The target is the enamine deaminase RidA, of the YjgF/YER057c/UK114 family.

Target sequence: MKHFLLLTFLFVFNINFAQETKIKKEKWHWNNGPKQDTVIGYAQVLKVDNVLYISGAVTTELTPAGITTVYNDLKASLASYGATFANVVKENLYTTDIETMKKYNNVRKKFYNGDFPAATWVQIVQLYMPTAKLEVELVAHLPK

Starting minibinder sequence: SLEEQARYFASLSREQQIDLFQELARRNPGEKGEPVRQAFGNVVQAPPGDLDAARELIRAVRAAQ

Co-folded model of the target and the binder:
Amino acid sequence: MKHFLLLTFLFVFNINFAQETKIKKEKWHWNNGPKQDTVIGYAQVLKVDNVLYISGAVTTELTPAGITTVYNDLKASLASYGATFANVVKENLYTTDIETMKKYNNVRKKFYNGDFPAATWVQIVQLYMPTAKLEVELVAHLPK
Amino acid sequence: SLEEQARYFASLSREQQIDLFQELARRNPGEKGEPVRQAFGNVVQAPPGDLDAARELIRAVRAAQ
């Protein structure tokens, strides 16, 4: 009786049972995802509406070349949905050696071309991969 | 032709390939552009001169047009 009335109510008001909760997520992965999405369990880029949530890029080398590799990987992640560093609103930077990252700050600054995001930079004990020395994640906004 | 476009793409530096792809992705939003984004995911994991990856990208772009 109670369930019949609920089902009738939904039909009368055209209430879709599935309407309620899911957000639409678009995802991009290196090599179309078998390692990231299937084995480890994360997206490299996740797009919700006009916002990109960008998983970290890493390097094992705290040198200008290693830092450049990180930001080139981030550039590719941004490009996956047509963004550039001009779309970045937040940067989180995690490193095992903050003094070296301060020394080489100009390497990363070049990618922003003077338009800098909100940022957090911290020294940590260890990244997910023990030999990694730098990881950088971003949030970017696409124009409406 | 497809082969000419793929050879041109493969002749570009990785930085130039990413710049070109950024514009291709911008022009192919939504579900219709998903094959272009998937092909790019394979391109960036292959060497810059890989013609097979370049061909797959050009095919995906042509199919999305």
């Amino acid at each position: 009786m109670k369930h019949f009335l609920l089902l009738t109510f939904l039909f009368v008001f055209n209430i879709n049972f599935a309407q309620e909760t899911k957000i639409k997520k678009e995802k991009w992965h290196w090599n179309n995802g078998p390692k990231q999405d299937t084995v480890i369990g994360y997206a490299q880029v996740l797009k919700v509406d006009n916002v990109l949530y960008i998983s970290g890029a890493v390097t094992t080398e705290l040198t200008p070349a290693g830092i450049t590799t990180v930001y080139n990987d981030l550039k590719a992640s941004l490009a996956s949905y047509g963004a550039t560093f001009a779309n970045v609103v937040k940067e989180n930077l995690y490193t095992t050696d903050i003094e070296t990252m301060k020394k080489y700050n100009n390497v990363r600054k070049k990618f922003y071309n003077g338009d800098f995001p909100a940022a957090t930079w911290v020294q940590i004990v260890q990244l997910y991969m023990p030999t990694a020395k730098l990881e950088v994640e971003l949030v970017a906004h696409l124009p409406k | 032709s497809l082969e000419e476009q793929a050879r041109y793409f493969a002749s570009l530096s990785r930085e130039q390939q990413i710049d070109l792809f950024q514009e291709l992705a911008r022009r192919n939003p939504g579900e219709k552009g998903e094959p272009v984004r998937q092909a790019f995911g394979n391109v960036v994991q292959a060497p810059p001169g890989d013609l097979d990856a370049a061909r797959e990208l050009i095919r995906a772009v042509r199919a999305a047009q």

All structures and binding effects described here are computed predictions that only experiments could confirm.

## Mutant 1: Arg37His

The binder mutation Arg37His gives a far lower predicted affinity than the starting design, our first template. Arg37, in helix 3, forms a salt bridge with target Glu26 and lies against target Ser80 and Tyr81, while its backbone hydrogen-bonds to target Trp28. The mutant cannot be placed reliably on the target, so the explanation is an inference: histidine, shorter and mostly uncharged, probably cannot span the same surface.

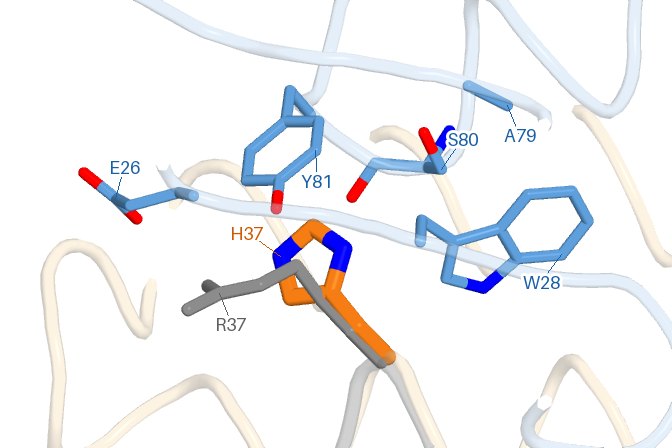
Arg37His overlaid on the template's pose, with the old side chain gray, the new one orange, and target residues including Glu26, Trp28 and Tyr81 blue. Throughout, dashed lines are the polar contacts of just the one model drawn; the text follows the consensus of the predictions, so the two can differ.

## Mutant 2: Val44Met

Val44Met underperforms the template in silico. The binder's Val44 sits further along helix 3, resting against target Trp28 and Trp30. Methionine is also hydrophobic, but its contacts are uncertain. A compact, branched side chain may suit these rings better than a long, flexible one.

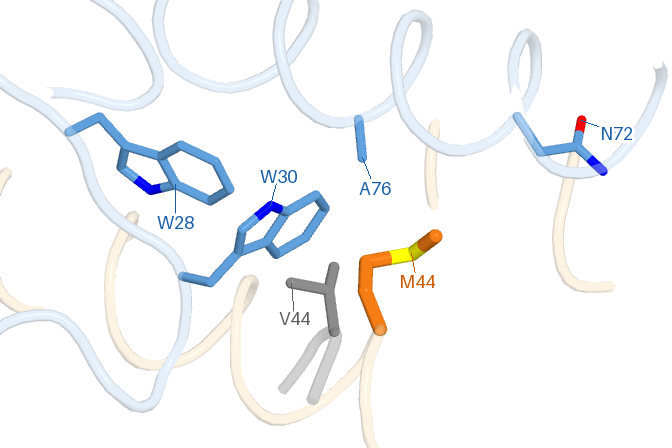
Val44Met with target Trp28, Trp30, Asn72 and Ala76.

## Mutant 3: Phe21Tyr and Glu34Phe

With Phe21Tyr and Glu34Phe together, the binder is much less likely to bind, by the model. Phe21, in helix 2, covers target Ala79 and Ser80, whereas Glu34, in helix 3, only grazes target Lys27. No dependable complex emerges for the mutant. Burying a tyrosine hydroxyl could be costly, as could swapping a charge for a greasy ring at the rim, but the effects cannot be separated.

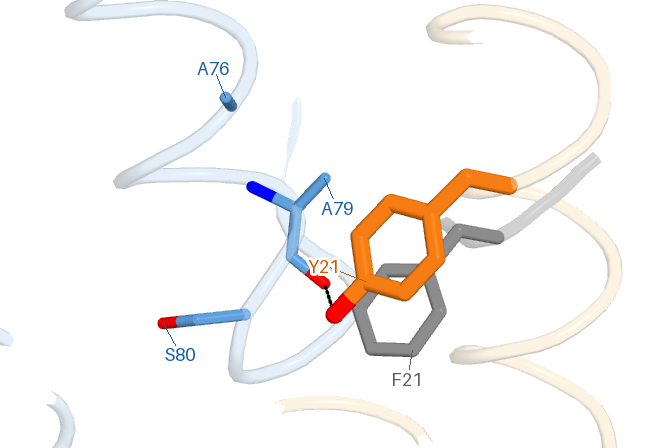
Phe21Tyr with target Ala76, Ala79 and Ser80.

## Mutant 4: Phe21Leu and Gln38His

Pairing Phe21Leu with Gln38His lowers predicted affinity. In the template, binder Phe21 meets target Ala79 and Ser80, and binder Gln38 leans on Asn32 in a target loop. Leucine lacks the broad face of phenylalanine, and histidine is less flexible than glutamine. Either might loosen the fit, although the new contacts are unresolved.

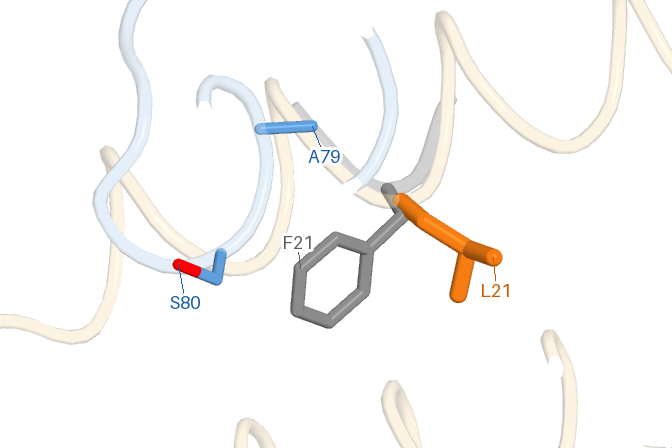
Phe21Leu superimposed on the template's pose, beside target Ala79 and Ser80.

## Mutant 5: Gly41Asp

Gly41Asp underperforms by a wide margin in silico. The binder's Gly41 brings helix 3 close enough to target Asn31 for a hydrogen bond between their backbones. Such an approach leaves little room for a side chain. The mutant finds no clear binding position, and either the bulk or the charge of aspartate could be responsible.

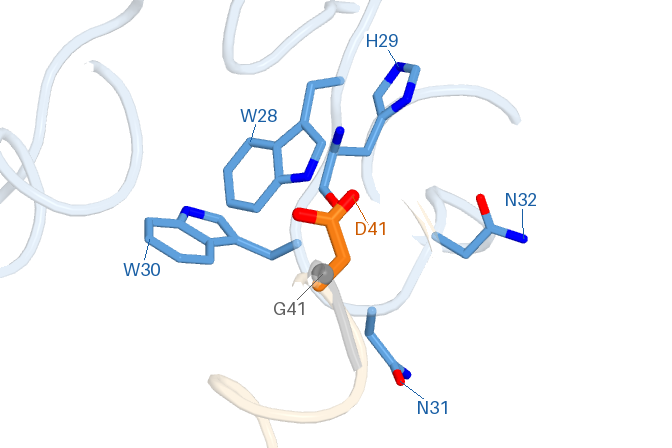
Gly41Asp overlaid on the template's pose, with target residues Trp28 through Asn32.

## Mutant 6: Gly41Ala and Gln45Asn

For the combination of Gly41Ala and Gln45Asn, predicted affinity is far lower. Alanine adds a methyl group where the binder's backbone meets target Asn31, and asparagine shortens a side chain that lies against target Trp30 and Asn31. Both could disturb the fit to this loop, but the modelled complex is unreliable and this pair alone cannot assign the blame.

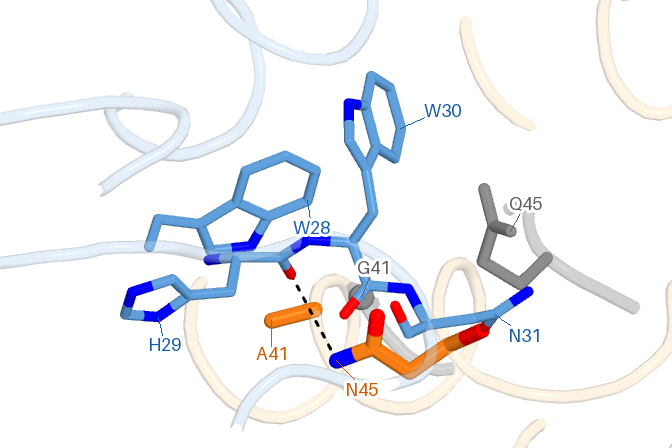
Gly41Ala and Gln45Asn with target Trp28, His29, Trp30 and Asn31.

## Mutant 7: Gly41Ala

On its own, Gly41Ala leaves the design much less likely to bind, by the model. It therefore needs no help from Gln45Asn to cause a large loss. The template's backbone hydrogen bond to target Asn31 gives way to a poorly defined complex. Since even a neutral methyl group is rejected, lack of space explains position 41 better than charge does.

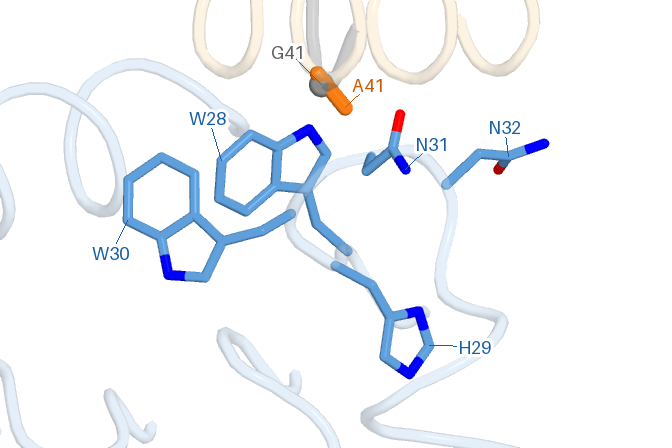
Gly41Ala placed on the template's pose, alongside target residues Trp28 through Asn32.

## Mutant 8: Val36Ala

Val36Ala greatly outperforms the template in silico, and this mutant becomes the new template. Neither valine nor alanine at this helix 3 position keeps a steady contact with the target. Elsewhere, binder Phe21 loses touch with target Ala79, and binder Gln38 with target Asn32. The contacts do not explain the gain. Possibly the smaller side chain lets the binder's own helices settle together more favorably.

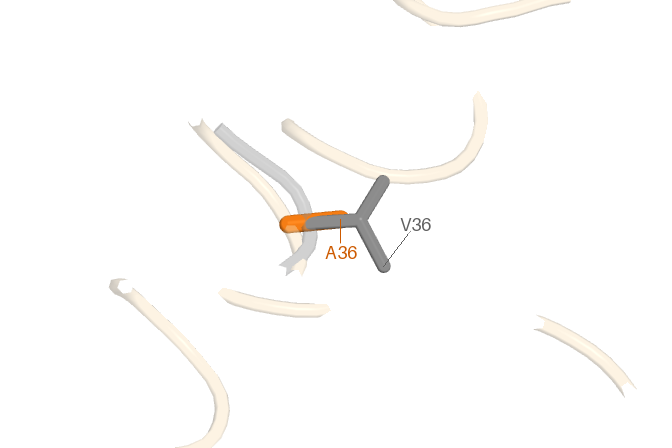
Val36Ala, with no target residue near enough to be drawn.

## Mutant 9: Ala25Leu and Val44Pro

Adding Ala25Leu and Val44Pro to the Val36Ala template makes predicted affinity far lower. Binder Ala25, in helix 2, touches target Tyr81, and binder Val44 meets target Trp28 and Trp30. Leucine may crowd the tyrosine, while proline, which has no backbone amide hydrogen, may distort helix 3. The mutant's placement is uncertain, and neither mutation is isolated.

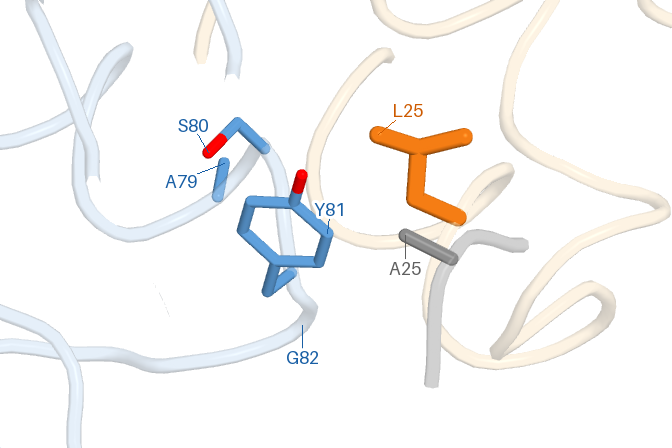
Ala25Leu with target Ala79, Ser80, Tyr81 and Gly82.

## Mutant 10: Gly41Gln

By the model, Gly41Gln is far less likely to bind than the template. Glutamine is neutral and flexible, yet it too yields no convincing complex. As with aspartate and alanine, the side chain probably blocks the close approach that lets the binder's backbone bond to that of target Asn31.

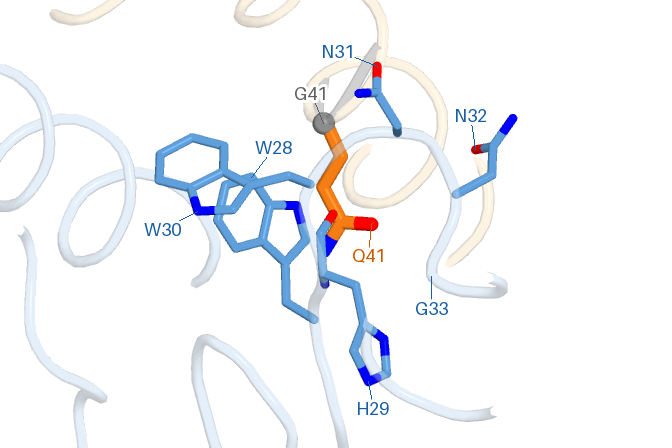
Gly41Gln overlaid on the template's pose, with target residues Trp28 through Gly33.

## Mutant 11: Ile18Thr and Asp19His

The double mutant Ile18Thr and Asp19His strongly underperforms in silico. In helix 2 of the template, Ile18 nestles against target Lys75 and Ala76, and Asp19 forms a salt bridge with the same lysine. Threonine offers less hydrophobic surface, and histidine removes the negative charge. Either loss could matter, and there are no trustworthy new contacts to distinguish them.

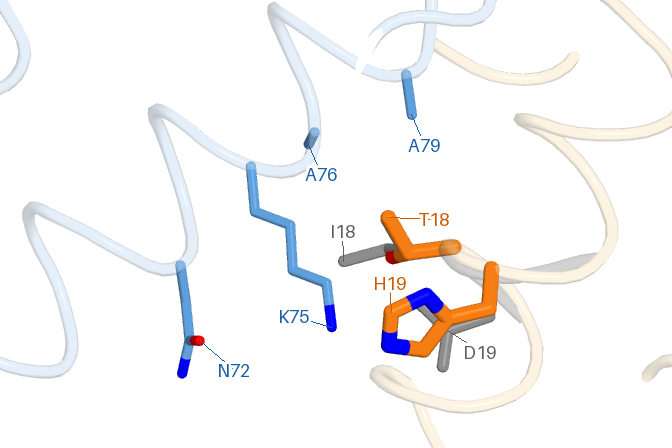
Ile18Thr and Asp19His superimposed on the template's pose, near target Asn72, Lys75, Ala76 and Ala79.

## Mutant 12: Ile18Trp and Gln22Leu

When Ile18Trp is combined with Gln22Leu, predicted affinity is much lower. Binder Gln22 lies across target Ala79, Gly82 and Thr84 and hydrogen-bonds to the backbone of that glycine, which a leucine side chain cannot do. Tryptophan may also be too large for the space beside target Lys75 and Ala76. Both ideas remain tentative, since the mutations come together and the binding geometry is unclear.

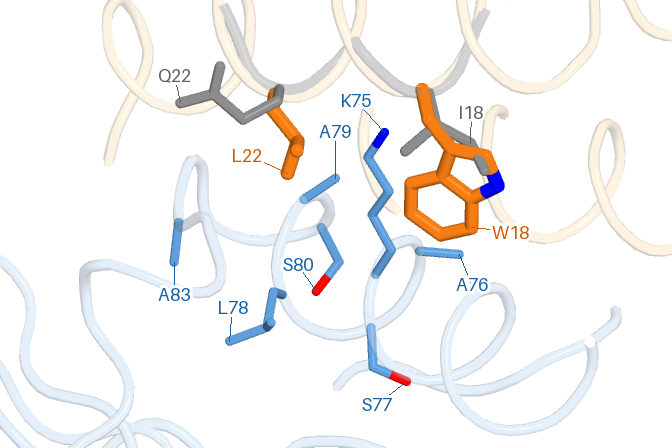
Ile18Trp and Gln22Leu placed on the template's pose, with target Lys75 through Ser80 and Ala83.

## Mutant 13: Ala25Glu

Ala25Glu makes the binder much less likely to bind, by the model. The small alanine sits against target Tyr81, whereas the glutamate mutant has no well-defined position on the target. Burying a charge may be costly, but crowding would fit both this result and the earlier mutant containing Ala25Leu.

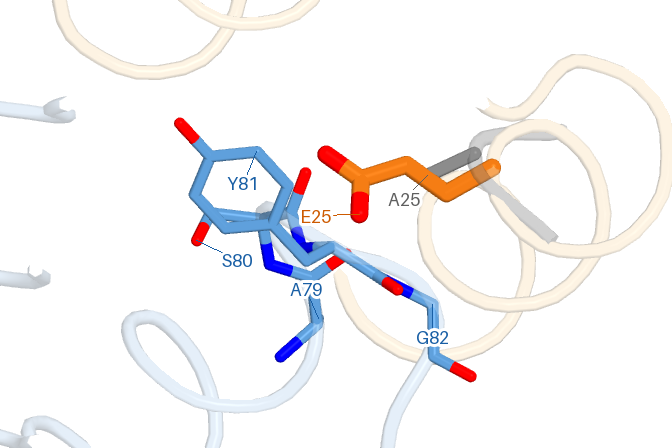
Ala25Glu overlaid on the template's pose, beside target residues Ala79 through Gly82.

## Mutant 14: Arg37Met

In silico, Arg37Met underperforms the template severely. Methionine retains a long nonpolar chain that might lie along target Ser80 and Tyr81, but it cannot pair with target Glu26, and no reliable complex results. Taken with Arg37His, this suggests that the position favors arginine's combination of reach and a charged tip, without showing which matters more.

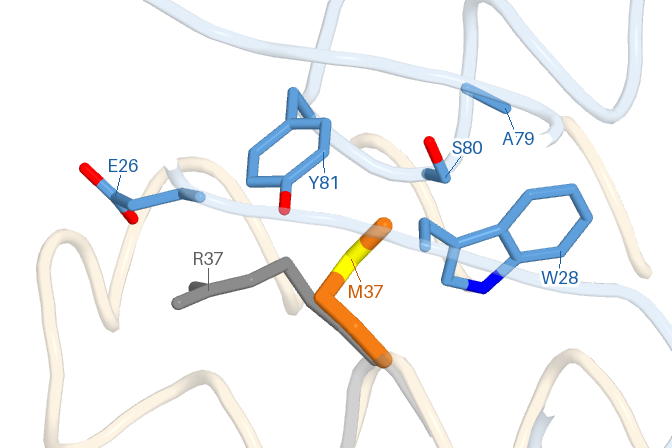
Arg37Met superimposed on the template's pose, with target Glu26, Trp28, Ala79, Ser80 and Tyr81.

## Mutant 15: Phe40Trp

With Phe40Trp, predicted affinity is higher, and the mutation joins Val36Ala in the template. Binder Phe40, in helix 3, contacts target Trp28, Ala76, Ala79 and Ser80. Tryptophan keeps these contacts except for Ala79 and adds a hydrogen bond to the backbone of target Ala76. Its indole ring offers both an aromatic face and an NH donor, which plausibly accounts for the gain.

The surroundings also shift. Binder Phe21 regains target Ala79, while binder Ala25 leaves target Tyr81 and binder Arg37 loses its salt bridge with target Glu26. That salt bridge thus seems not to be arginine's whole contribution.

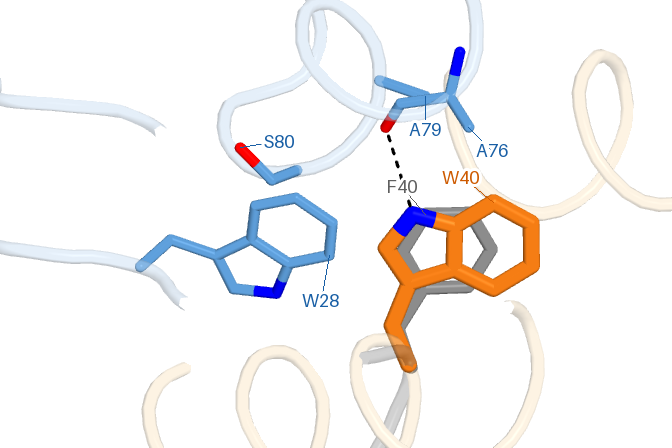
Phe40Trp with target Trp28, Ala76, Ala79 and Ser80.

## Mutant 16: Leu24Ile and Gly33Met

A binder carrying Leu24Ile and Gly33Met is more likely to bind, by the model, and both mutations are kept. Neither position 24 in helix 2 nor position 33 in helix 3 touches the target consistently, before or after. New contacts appear elsewhere, between binder Arg26 and target Gly82 and between binder Asn42 and target Asn31. A small adjustment of the helices could be responsible, but neither mutation can be credited alone.

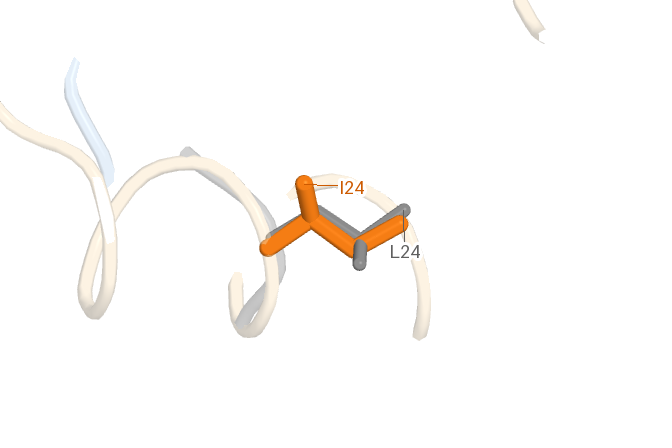
Leu24Ile, with no target residue close enough to be shown.

## What the target favors

The best design of the series carries Leu24Ile, Gly33Met, Val36Ala and Phe40Trp. Its predicted affinity is far higher than that of the starting design, and its interface is modelled with confidence.

Final sequence: SLEEQARYFASLSREQQIDLFQEIARRNPGEKMEPARQAWGNVVQAPPGDLDAARELIRAVRAAQ

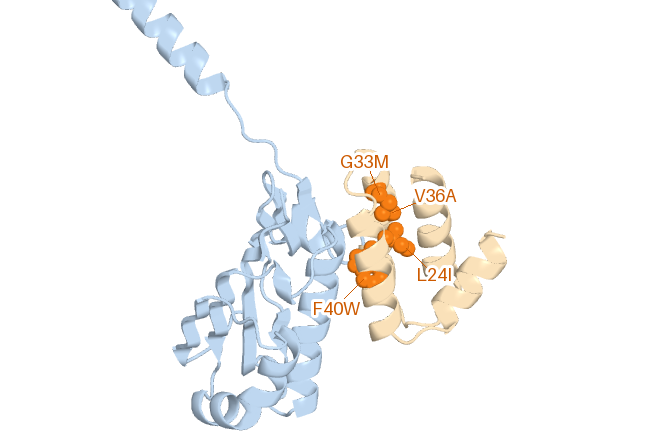
The whole final complex, with the target pale blue, the binder pale orange, and side chains that differ from the start as orange spheres.

The predictions favor a binder whose helix 3 fits closely against the target stretch from Trp28 to Asn32. Glycine at binder position 41 is the clearest preference, apparently because it lets the backbones meet. Nearby, a compact Val44 rests on target Trp28 and Trp30, while the binder's polar Gln38, Asn42 and Gln45 line the loop. Tryptophan is preferred to phenylalanine at position 40, where it bridges target Trp28 and the target helix and bonds to the backbone of Ala76. Position 37 favors arginine, reaching across target Ser80 and Tyr81.

On helix 2, the favored design keeps hydrophobic Ile18 and aromatic Phe21 against the target helix, acidic Asp19 beside target Lys75, and the amide of Gln22 bonded to the backbone of target Gly82. These preferences are less certain because they come from double mutants. Away from direct contact, the predictions favor a small alanine at binder position 36 and the pairing of Ile24 with Met33.

The binder changes to avoid, according to the model, are adding a side chain at 41, replacing arginine with histidine or methionine at 37, and putting methionine at 44 or glutamate at 25, where compact nonpolar residues fare better.